# Refining a nanobody against a SUI1 domain-containing protein

The surface this nanobody covers on its target, a SUI1 domain-containing protein from Cyanobacteriota, combines a loop near the amino terminus with a group of helices bearing both hydrophobic and charged side chains.

Target sequence: MGKGGWQEFSAAASTARPAAAEAGAAAPLPQQRVRVQRTKAGKGGKTVTAITGLEISDADARALLKRLKATAGSGGTLKNGVIELQGDQVTTCLETLTAEGFRPRQAGG

Starting nanobody: QLQLVESGGGLVQAGGSMRLSCAASRNVRLYIMGWHRQAPGKQRELVAKIVDTVTNYADSVKGRFTISRDNTKNTVYLQMNSLKVEDTAVYYCAALTMVLGLEYWGQGTQVTVSS

Every structure and binding outcome here is a computational prediction, and none comes from an assay. Residues are numbered sequentially along each chain, without an antibody numbering scheme.

Each round mutates the incumbent, the best design so far. Mutated positions always belong to the nanobody, and the residues they contact belong to the target. Because mutations arrive in pairs, an outcome belongs to the pair.

## Round 1: Leu30Phe + Val99Ile

Leu30 in CDR1 rests on target Glu95 and Ala99. Val99 in CDR3 nestles against Ala63, Leu64, Arg67 and Glu100. Provided both mutations are present, the nanobody's hold is predicted to loosen, so the starting design stays.

The pose shifts, with Phe30 gaining Thr96 and Ile99 losing Arg67. Even one extra carbon may fit poorly at position 99.

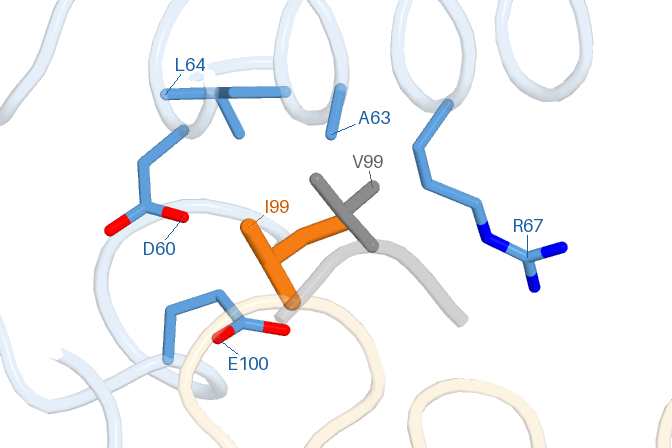
Val99Ile, with the old side chain gray, the new one orange, and target Asp60, Ala63, Leu64, Arg67 and Glu100 blue. Here and below, any dashes link polar atoms that lie close in one sampled model; the description keeps to bonds found in a majority of the models.

## Round 2: Asn56Thr + Leu96Lys

Asn56 in CDR2 has no lasting contact, while Leu96 in CDR3 lies against target Trp6. With this pair, computed binding comes out stronger, and the variant becomes the incumbent.

Thr56 reaches Phe9 and Lys96 keeps Trp6, although nanobody Leu102 leaves Glu22 as the pose moves. Threonine's methyl group plausibly suits the aromatic ring, and lysine's long hydrocarbon stem can pack much as leucine does.

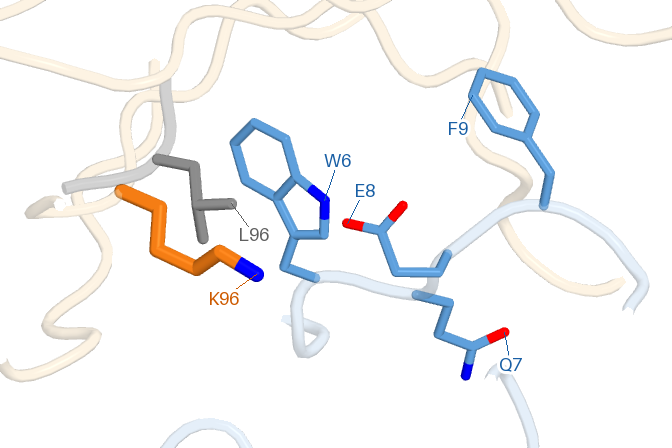
Leu96Lys beside target Trp6, Gln7, Glu8 and Phe9.

## Round 3: Tyr57Asp + Ala95Val

Tyr57 in CDR2 grazes target Phe9, and Ala95 in CDR3 grazes Trp6. In this variant, the modelled interaction weakens, and the pair is dropped.

Both contacts stay marginal. Elsewhere, nanobody Lys49 loses Trp6 and Trp105 gains Met1, so the cost may be indirect.

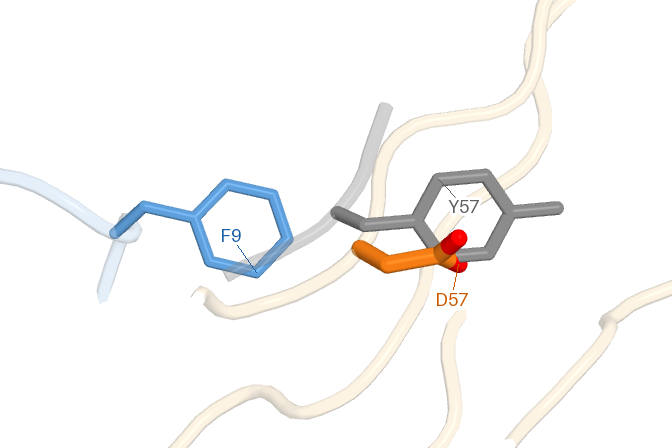
Tyr57Asp near target Phe9.

## Round 4: Leu100Ile + Tyr104Phe

In CDR3, Leu100 contacts target Leu29, Asp60 and Phe102, and its backbone hydrogen-bonds to Glu100. Tyr104 brushes Gly101. Once these mutations are in place, the hold is expected to loosen sharply, and the incumbent stands.

In a shifted pose, Ile100 keeps only Leu29, and Phe104 has no stable partner. Isoleucine branches closer to the backbone than leucine, so shape probably matters here as well as hydrophobicity.

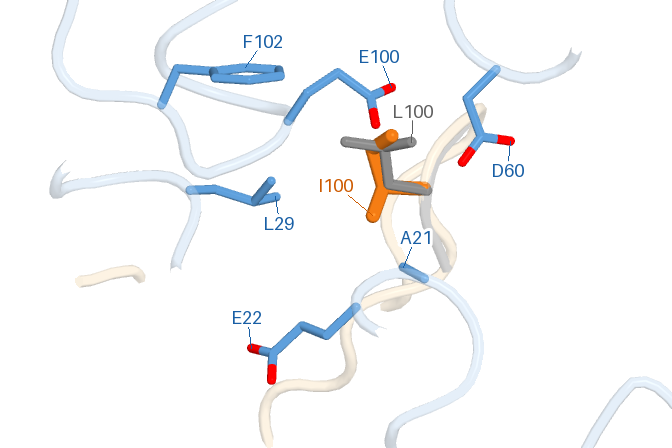
Leu100Ile among target Leu29, Asp60, Glu100 and Phe102.

## Round 5: Arg26His + Leu102Asp

Arg26 in CDR1 skims target Thr98, while Leu102 in CDR3 leans on Leu29. With these mutations, predicted binding falls below the incumbent's, so neither is kept.

His26 remains peripheral, and Asp102 only brushes Leu29 and Glu100. A carboxylate is likely a poor replacement for leucine between hydrophobic and acidic neighbours.

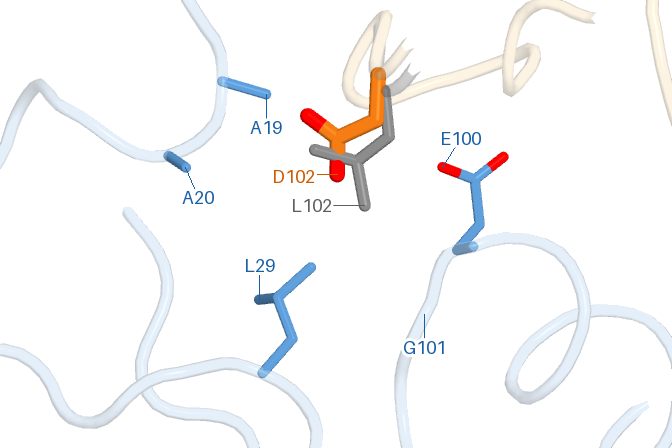
Leu102Asp near target Leu29, Glu100 and Gly101.

## Round 6: Lys96Met + Gly101Val

Lys96 lies on target Trp6, whereas nanobody Gly101 in CDR3 has no consistent contact. In this variant, the computed interaction weakens, and the incumbent remains.

Met96 still meets Trp6 and Val101 finds no partner, so the contacts do not explain the result. The pose does shift, perhaps because replacing glycine restricts the loop.

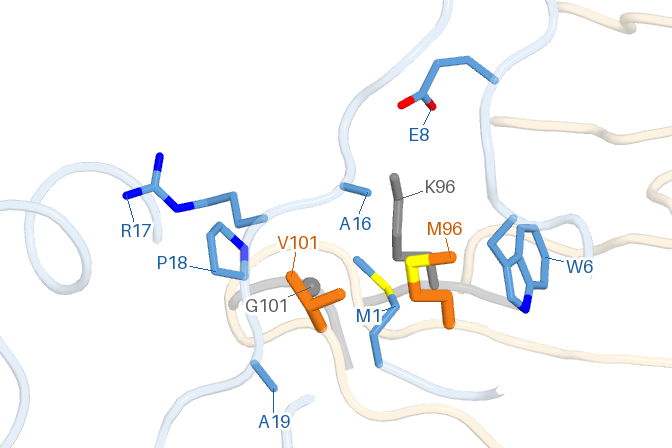
Lys96Met + Gly101Val with target Trp6, Glu8 and Ala16 through Ala19.

## Round 7: Val54Ile + Leu100Phe

Val54 in CDR2 has no regular partner, while Leu100 sits among target Leu29, Asp60 and Phe102. Provided this pair is present, the hold is predicted to tighten, and both mutations join the incumbent.

Phe100 keeps leucine's contacts, adds packing against Ile56 and Glu100, and forms a backbone-to-backbone hydrogen bond with Ala20. Ile54 remains unengaged. The larger ring probably fills this mostly hydrophobic pocket better, though its effect is not isolated.

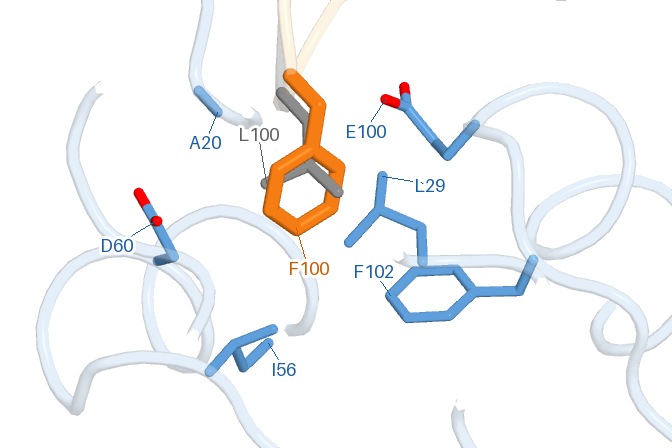
Leu100Phe among target Ala20, Leu29, Ile56, Asp60, Glu100 and Phe102.

## Round 8: Ala58Ile + Lys96Phe

Ala58 in CDR2 touches target Phe9. In the current incumbent, Lys96 both lies on Trp6 and forms a salt bridge with Glu8. With these mutations, modelled binding comes out weaker, and they are discarded.

Neither new residue holds a contact in the altered pose. Nanobody Ile32 and His36 also lose Trp6, and Leu46 loses Phe9. Added bulk and lost charge may together unseat the target's amino-terminal loop.

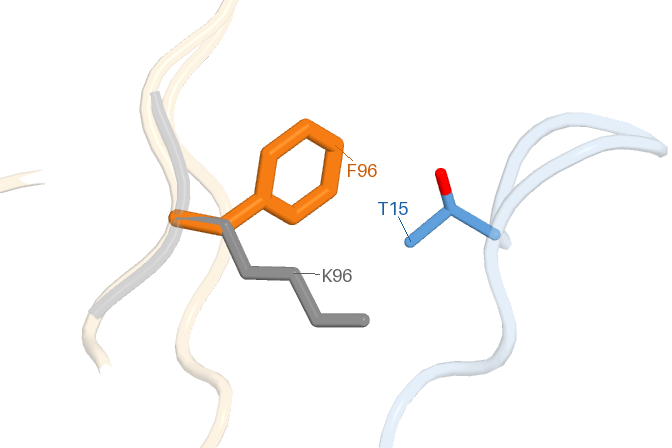
Lys96Phe near target Thr15, with the old nanobody laid onto the new pose.

## Round 9: Thr97Asn + Met98Arg

In CDR3, Thr97 touches target Glu100, while Met98 lies along Arg67 and bonds to Glu100 through its backbone. In this variant, the predicted interaction is greatly weakened, so the incumbent stays.

Those contacts persist, and Asn97 even adds a hydrogen bond to the backbone of Ala99. However, Arg98 puts a positive charge beside Arg67, and repulsion plausibly outweighs the new bond.

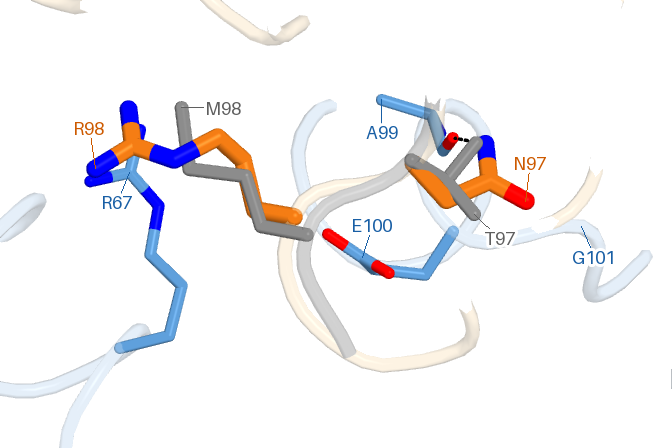
Thr97Asn + Met98Arg beside target Arg67, Ala99, Glu100 and Gly101.

## Round 10: Phe100His + Glu103Ile

Phe100 occupies its pocket, while Glu103 in CDR3 touches target Trp6 and hydrogen-bonds to the backbone of Gly5 and Trp6. Given both mutations, the hold is expected to loosen greatly, and neither is retained.

His100 gains a hydrogen bond to Glu100 but loses Ala20, Ile56 and Asp60. Ile103 keeps only its Trp6 packing. Nanobody Val99 also loses Arg67, and Trp105 loses Trp6. A smaller, polar ring and a side chain unable to hydrogen-bond probably undermine both patches at once.

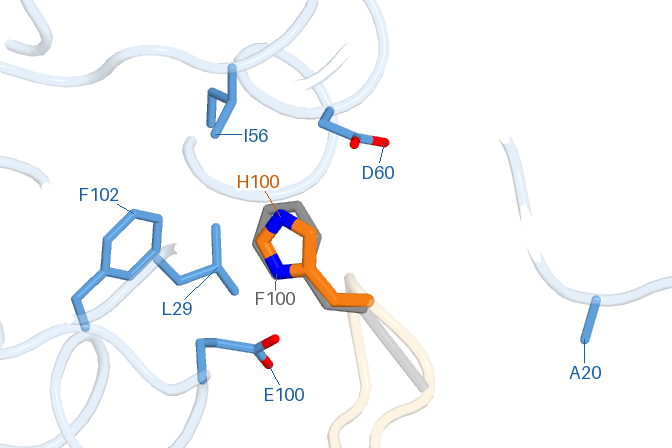
Phe100His among target Leu29, Ile56, Asp60, Glu100 and Phe102.

## Round 11: Val99Trp + Glu103Tyr

Val99 sits against the target helix carrying Ala63, Leu64 and Arg67, while Glu103 engages Gly5 and Trp6. With this pair, computed binding comes out far weaker, and the incumbent is unchanged.

The variant cannot be placed reliably, so its contacts are unknown. Tryptophan may be too large for valine's niche, and tyrosine removes the carboxylate at position 103.

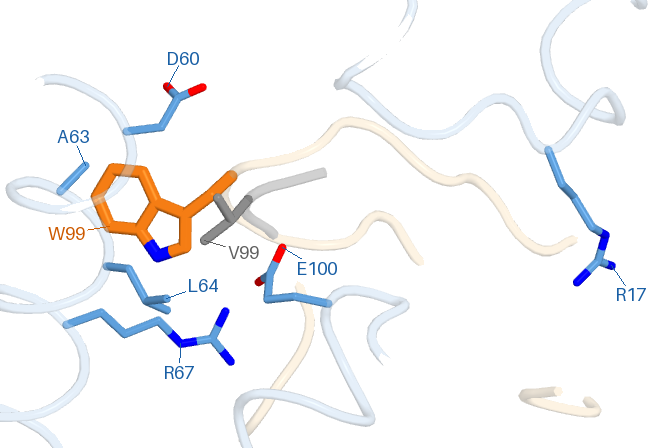
Val99Trp near target Ala63, Leu64, Arg67 and Glu100.

## Round 12: Val99Asp + Leu102His

Val99 has hydrophobic partners in target Ala63 and Leu64, whereas Leu102 now only skims Glu100 and Gly101. In this variant, the modelled interaction weakens severely, and the pair is set aside.

Again, no dependable pose emerges. Burying aspartate near hydrophobic residues and the acidic target Glu100 is probably costly, even with Arg67 nearby.

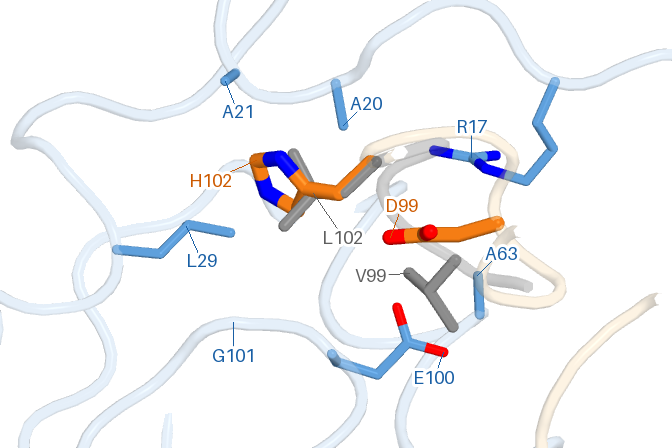
Val99Asp + Leu102His laid onto the earlier design's pose, near target Leu29, Ala63, Glu100 and Gly101.

## Round 13: Ala95Arg + Val99Met

Ala95 lies at the fringe of target Trp6, and Val99 meets Ala63, Leu64, Arg67 and Glu100. Provided both are mutated, the hold is predicted to loosen markedly, so the incumbent continues.

Arg95 stays marginal, and Met99 trades Arg67 for Asp60. Nanobody Phe100 loses Ile56 and its backbone bond to Glu100. The longer methionine may displace its neighbour, although arginine could also disturb the loop's base.

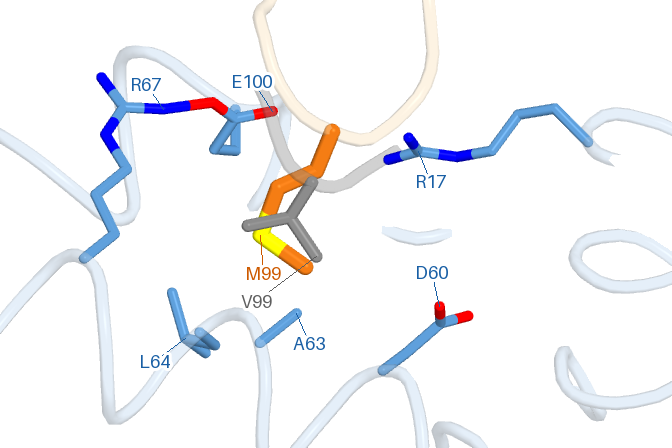
Val99Met among target Asp60, Ala63, Leu64, Arg67 and Glu100.

## Round 14: Tyr31Ile + Lys96Phe

Tyr31 in CDR1 rests on target Ala99, and Lys96 engages Trp6 and Glu8. With these mutations, predicted binding comes out weaker, and neither carries forward.

Ile31 keeps Ala99 and Phe96 keeps Trp6, but Glu8 loses its salt bridges to nanobody positions 96 and 49. As the pose moves, Leu30 swaps Ala99 for Thr96, and Leu46 leaves Phe9. Aromatic packing seems unable to replace what lysine provides.

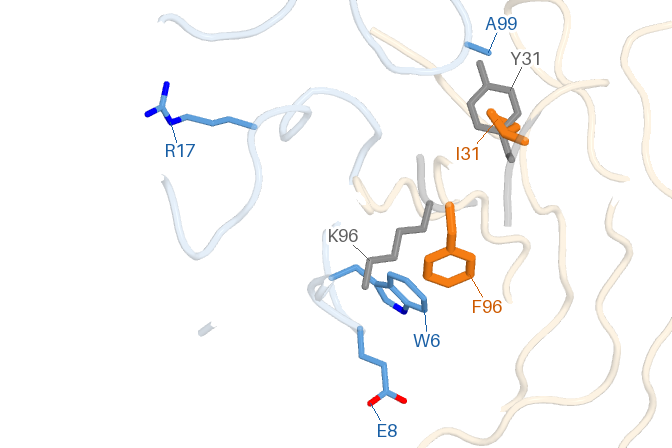
Tyr31Ile + Lys96Phe with target Trp6, Glu8, Arg17 and Ala99.

## Round 15: Leu30Phe + Phe100Tyr

Leu30 contacts target Glu95 and Ala99, while Phe100 reaches Ile56 within its pocket. In this variant, the computed interaction weakens, leaving the incumbent in place.

Tyr100 hydrogen-bonds to Asp60 but loses Ile56 and Ala20, and Phe30 exchanges Ala99 for Thr71 and Thr96. Nanobody Arg26 gains Thr98, while Val99 loses Arg67. The hydroxyl may reposition the ring, but Leu30Phe, also present in round 1, could share responsibility.

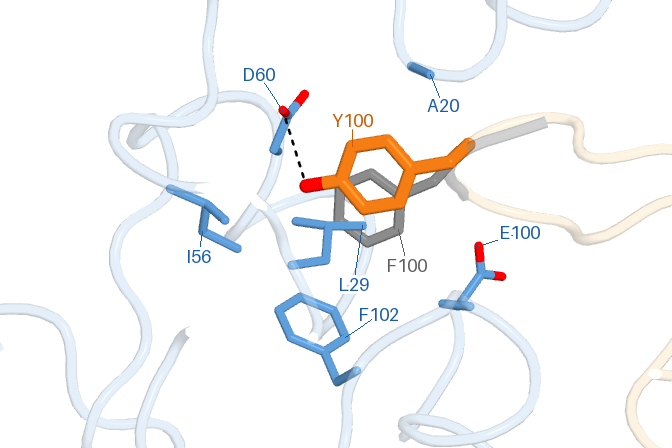
Phe100Tyr among target Ala20, Leu29, Ile56, Asp60 and Phe102.

## Round 16: Lys96Asp + Glu103Ser

Both residues grip the target's amino-terminal loop, Lys96 at Trp6 and Glu8, and Glu103 at Gly5 and Trp6. Once they are replaced, the hold is expected to loosen, and the variant is dropped.

Asp96 touches Trp6 and hydrogen-bonds to Gln7, but neither it nor nanobody Lys49 pairs with Glu8. Ser103 makes only glancing contacts. Reversing the charge near Glu8 and shortening residue 103 probably cost more than the new bond returns.

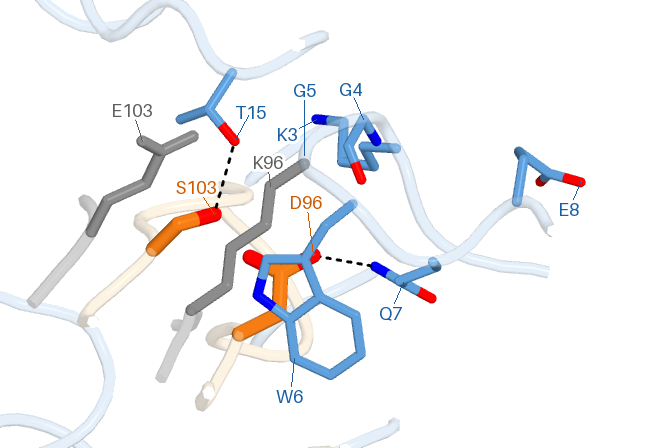
Lys96Asp + Glu103Ser beside target Gly5, Trp6, Gln7 and Glu8.

## Round 17: Lys49Asn + Phe100Gly

Lys49 in CDR2 touches target Trp6 and pairs with Glu8, while Phe100 fills the space among Leu29, Ile56 and Phe102. With this pair, modelled binding comes out far weaker, so the incumbent stands.

Asn49 keeps Trp6 without the salt bridge, and Gly100 scarcely reaches Leu29 and Glu100. Nanobody Val99 trades Ala63 and Arg67 for Asp60. Emptying the pocket likely removes an anchor that also positions its neighbour.

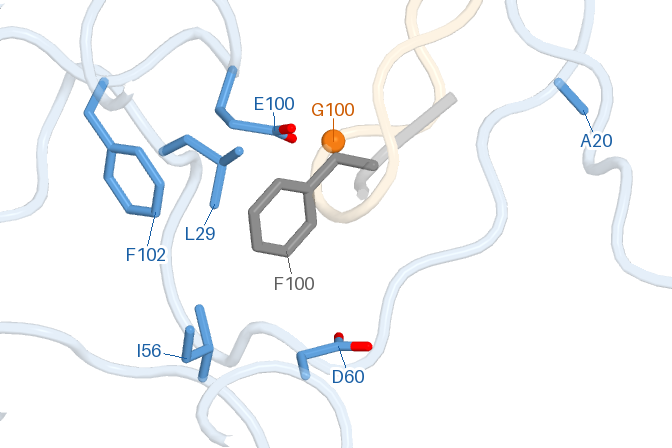
Phe100Gly among target Leu29, Ile56, Asp60, Glu100 and Phe102.

## Round 18: Val99Tyr + Phe100Lys

Val99 and Phe100 cover the target helix and adjoining pocket, and both bond to Glu100 through their backbones. In this variant, the predicted interaction is greatly weakened, and neither mutation is adopted.

The pose is too uncertain to assign contacts. Crowding at position 99 and a charge in the hydrophobic pocket are both plausible causes.

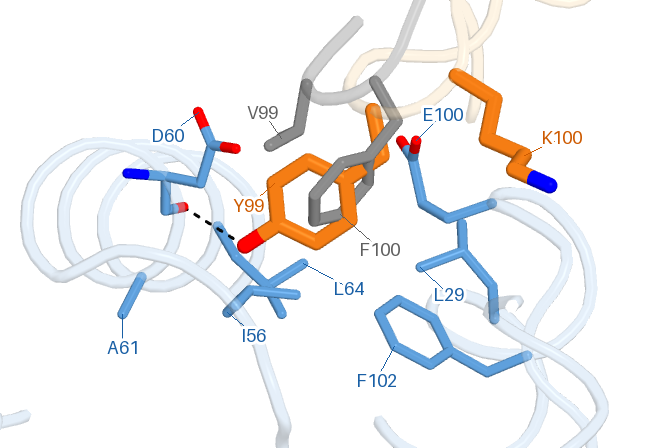
Val99Tyr + Phe100Lys near target Leu29, Ile56, Asp60, Leu64, Glu100 and Phe102.

## The final design and what the target favors

The best design is the incumbent from round 7, carrying Val54Ile + Asn56Thr + Leu96Lys + Leu100Phe. It is predicted to bind far better than the starting nanobody, with moderate confidence in the modelled interface.

Final sequence: QLQLVESGGGLVQAGGSMRLSCAASRNVRLYIMGWHRQAPGKQRELVAKIVDTITTYADSVKGRFTISRDNTKNTVYLQMNSLKVEDTAVYYCAAKTMVFGLEYWGQGTQVTVSS

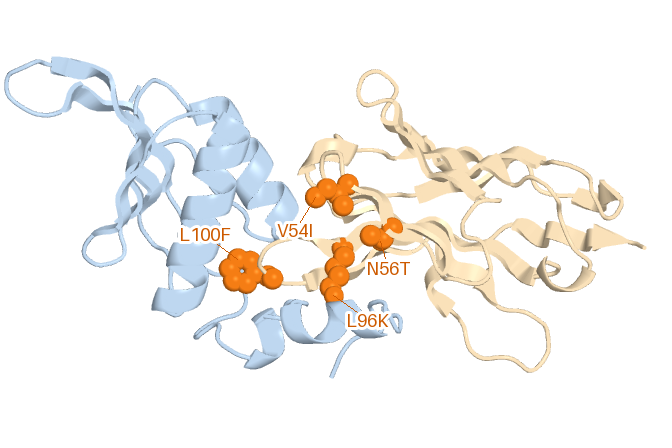
The final complex, with the target pale blue, the nanobody pale orange and the side chains that differ from the start as orange spheres.

On the target's helical surface, the predictions favor a closely fitted hydrophobic CDR3. That means uncharged Met98 beside target Arg67, compact Val99 against Ala63 and Leu64, and the nonpolar ring of Phe100 among Leu29, Ile56 and Phe102. All three use their backbones to hydrogen-bond to target Glu100. Nanobody Leu30 and Tyr31 cover the edge around target Ala99.

At the amino-terminal loop, they favor packing around target Trp6 and Phe9, including nanobody Thr56 against Phe9. Positively charged Lys49 and Lys96 complement target Glu8, while nanobody Glu103 bonds to the loop's backbone.

Although no mutation is tested alone, the predictions argue against positive charge at nanobody position 98, larger or charged residues at 99, and smaller or more polar residues at 100. They also discourage giving up Glu103 or either lysine, or gaining a hydrogen bond at the expense of existing packing and charge pairing.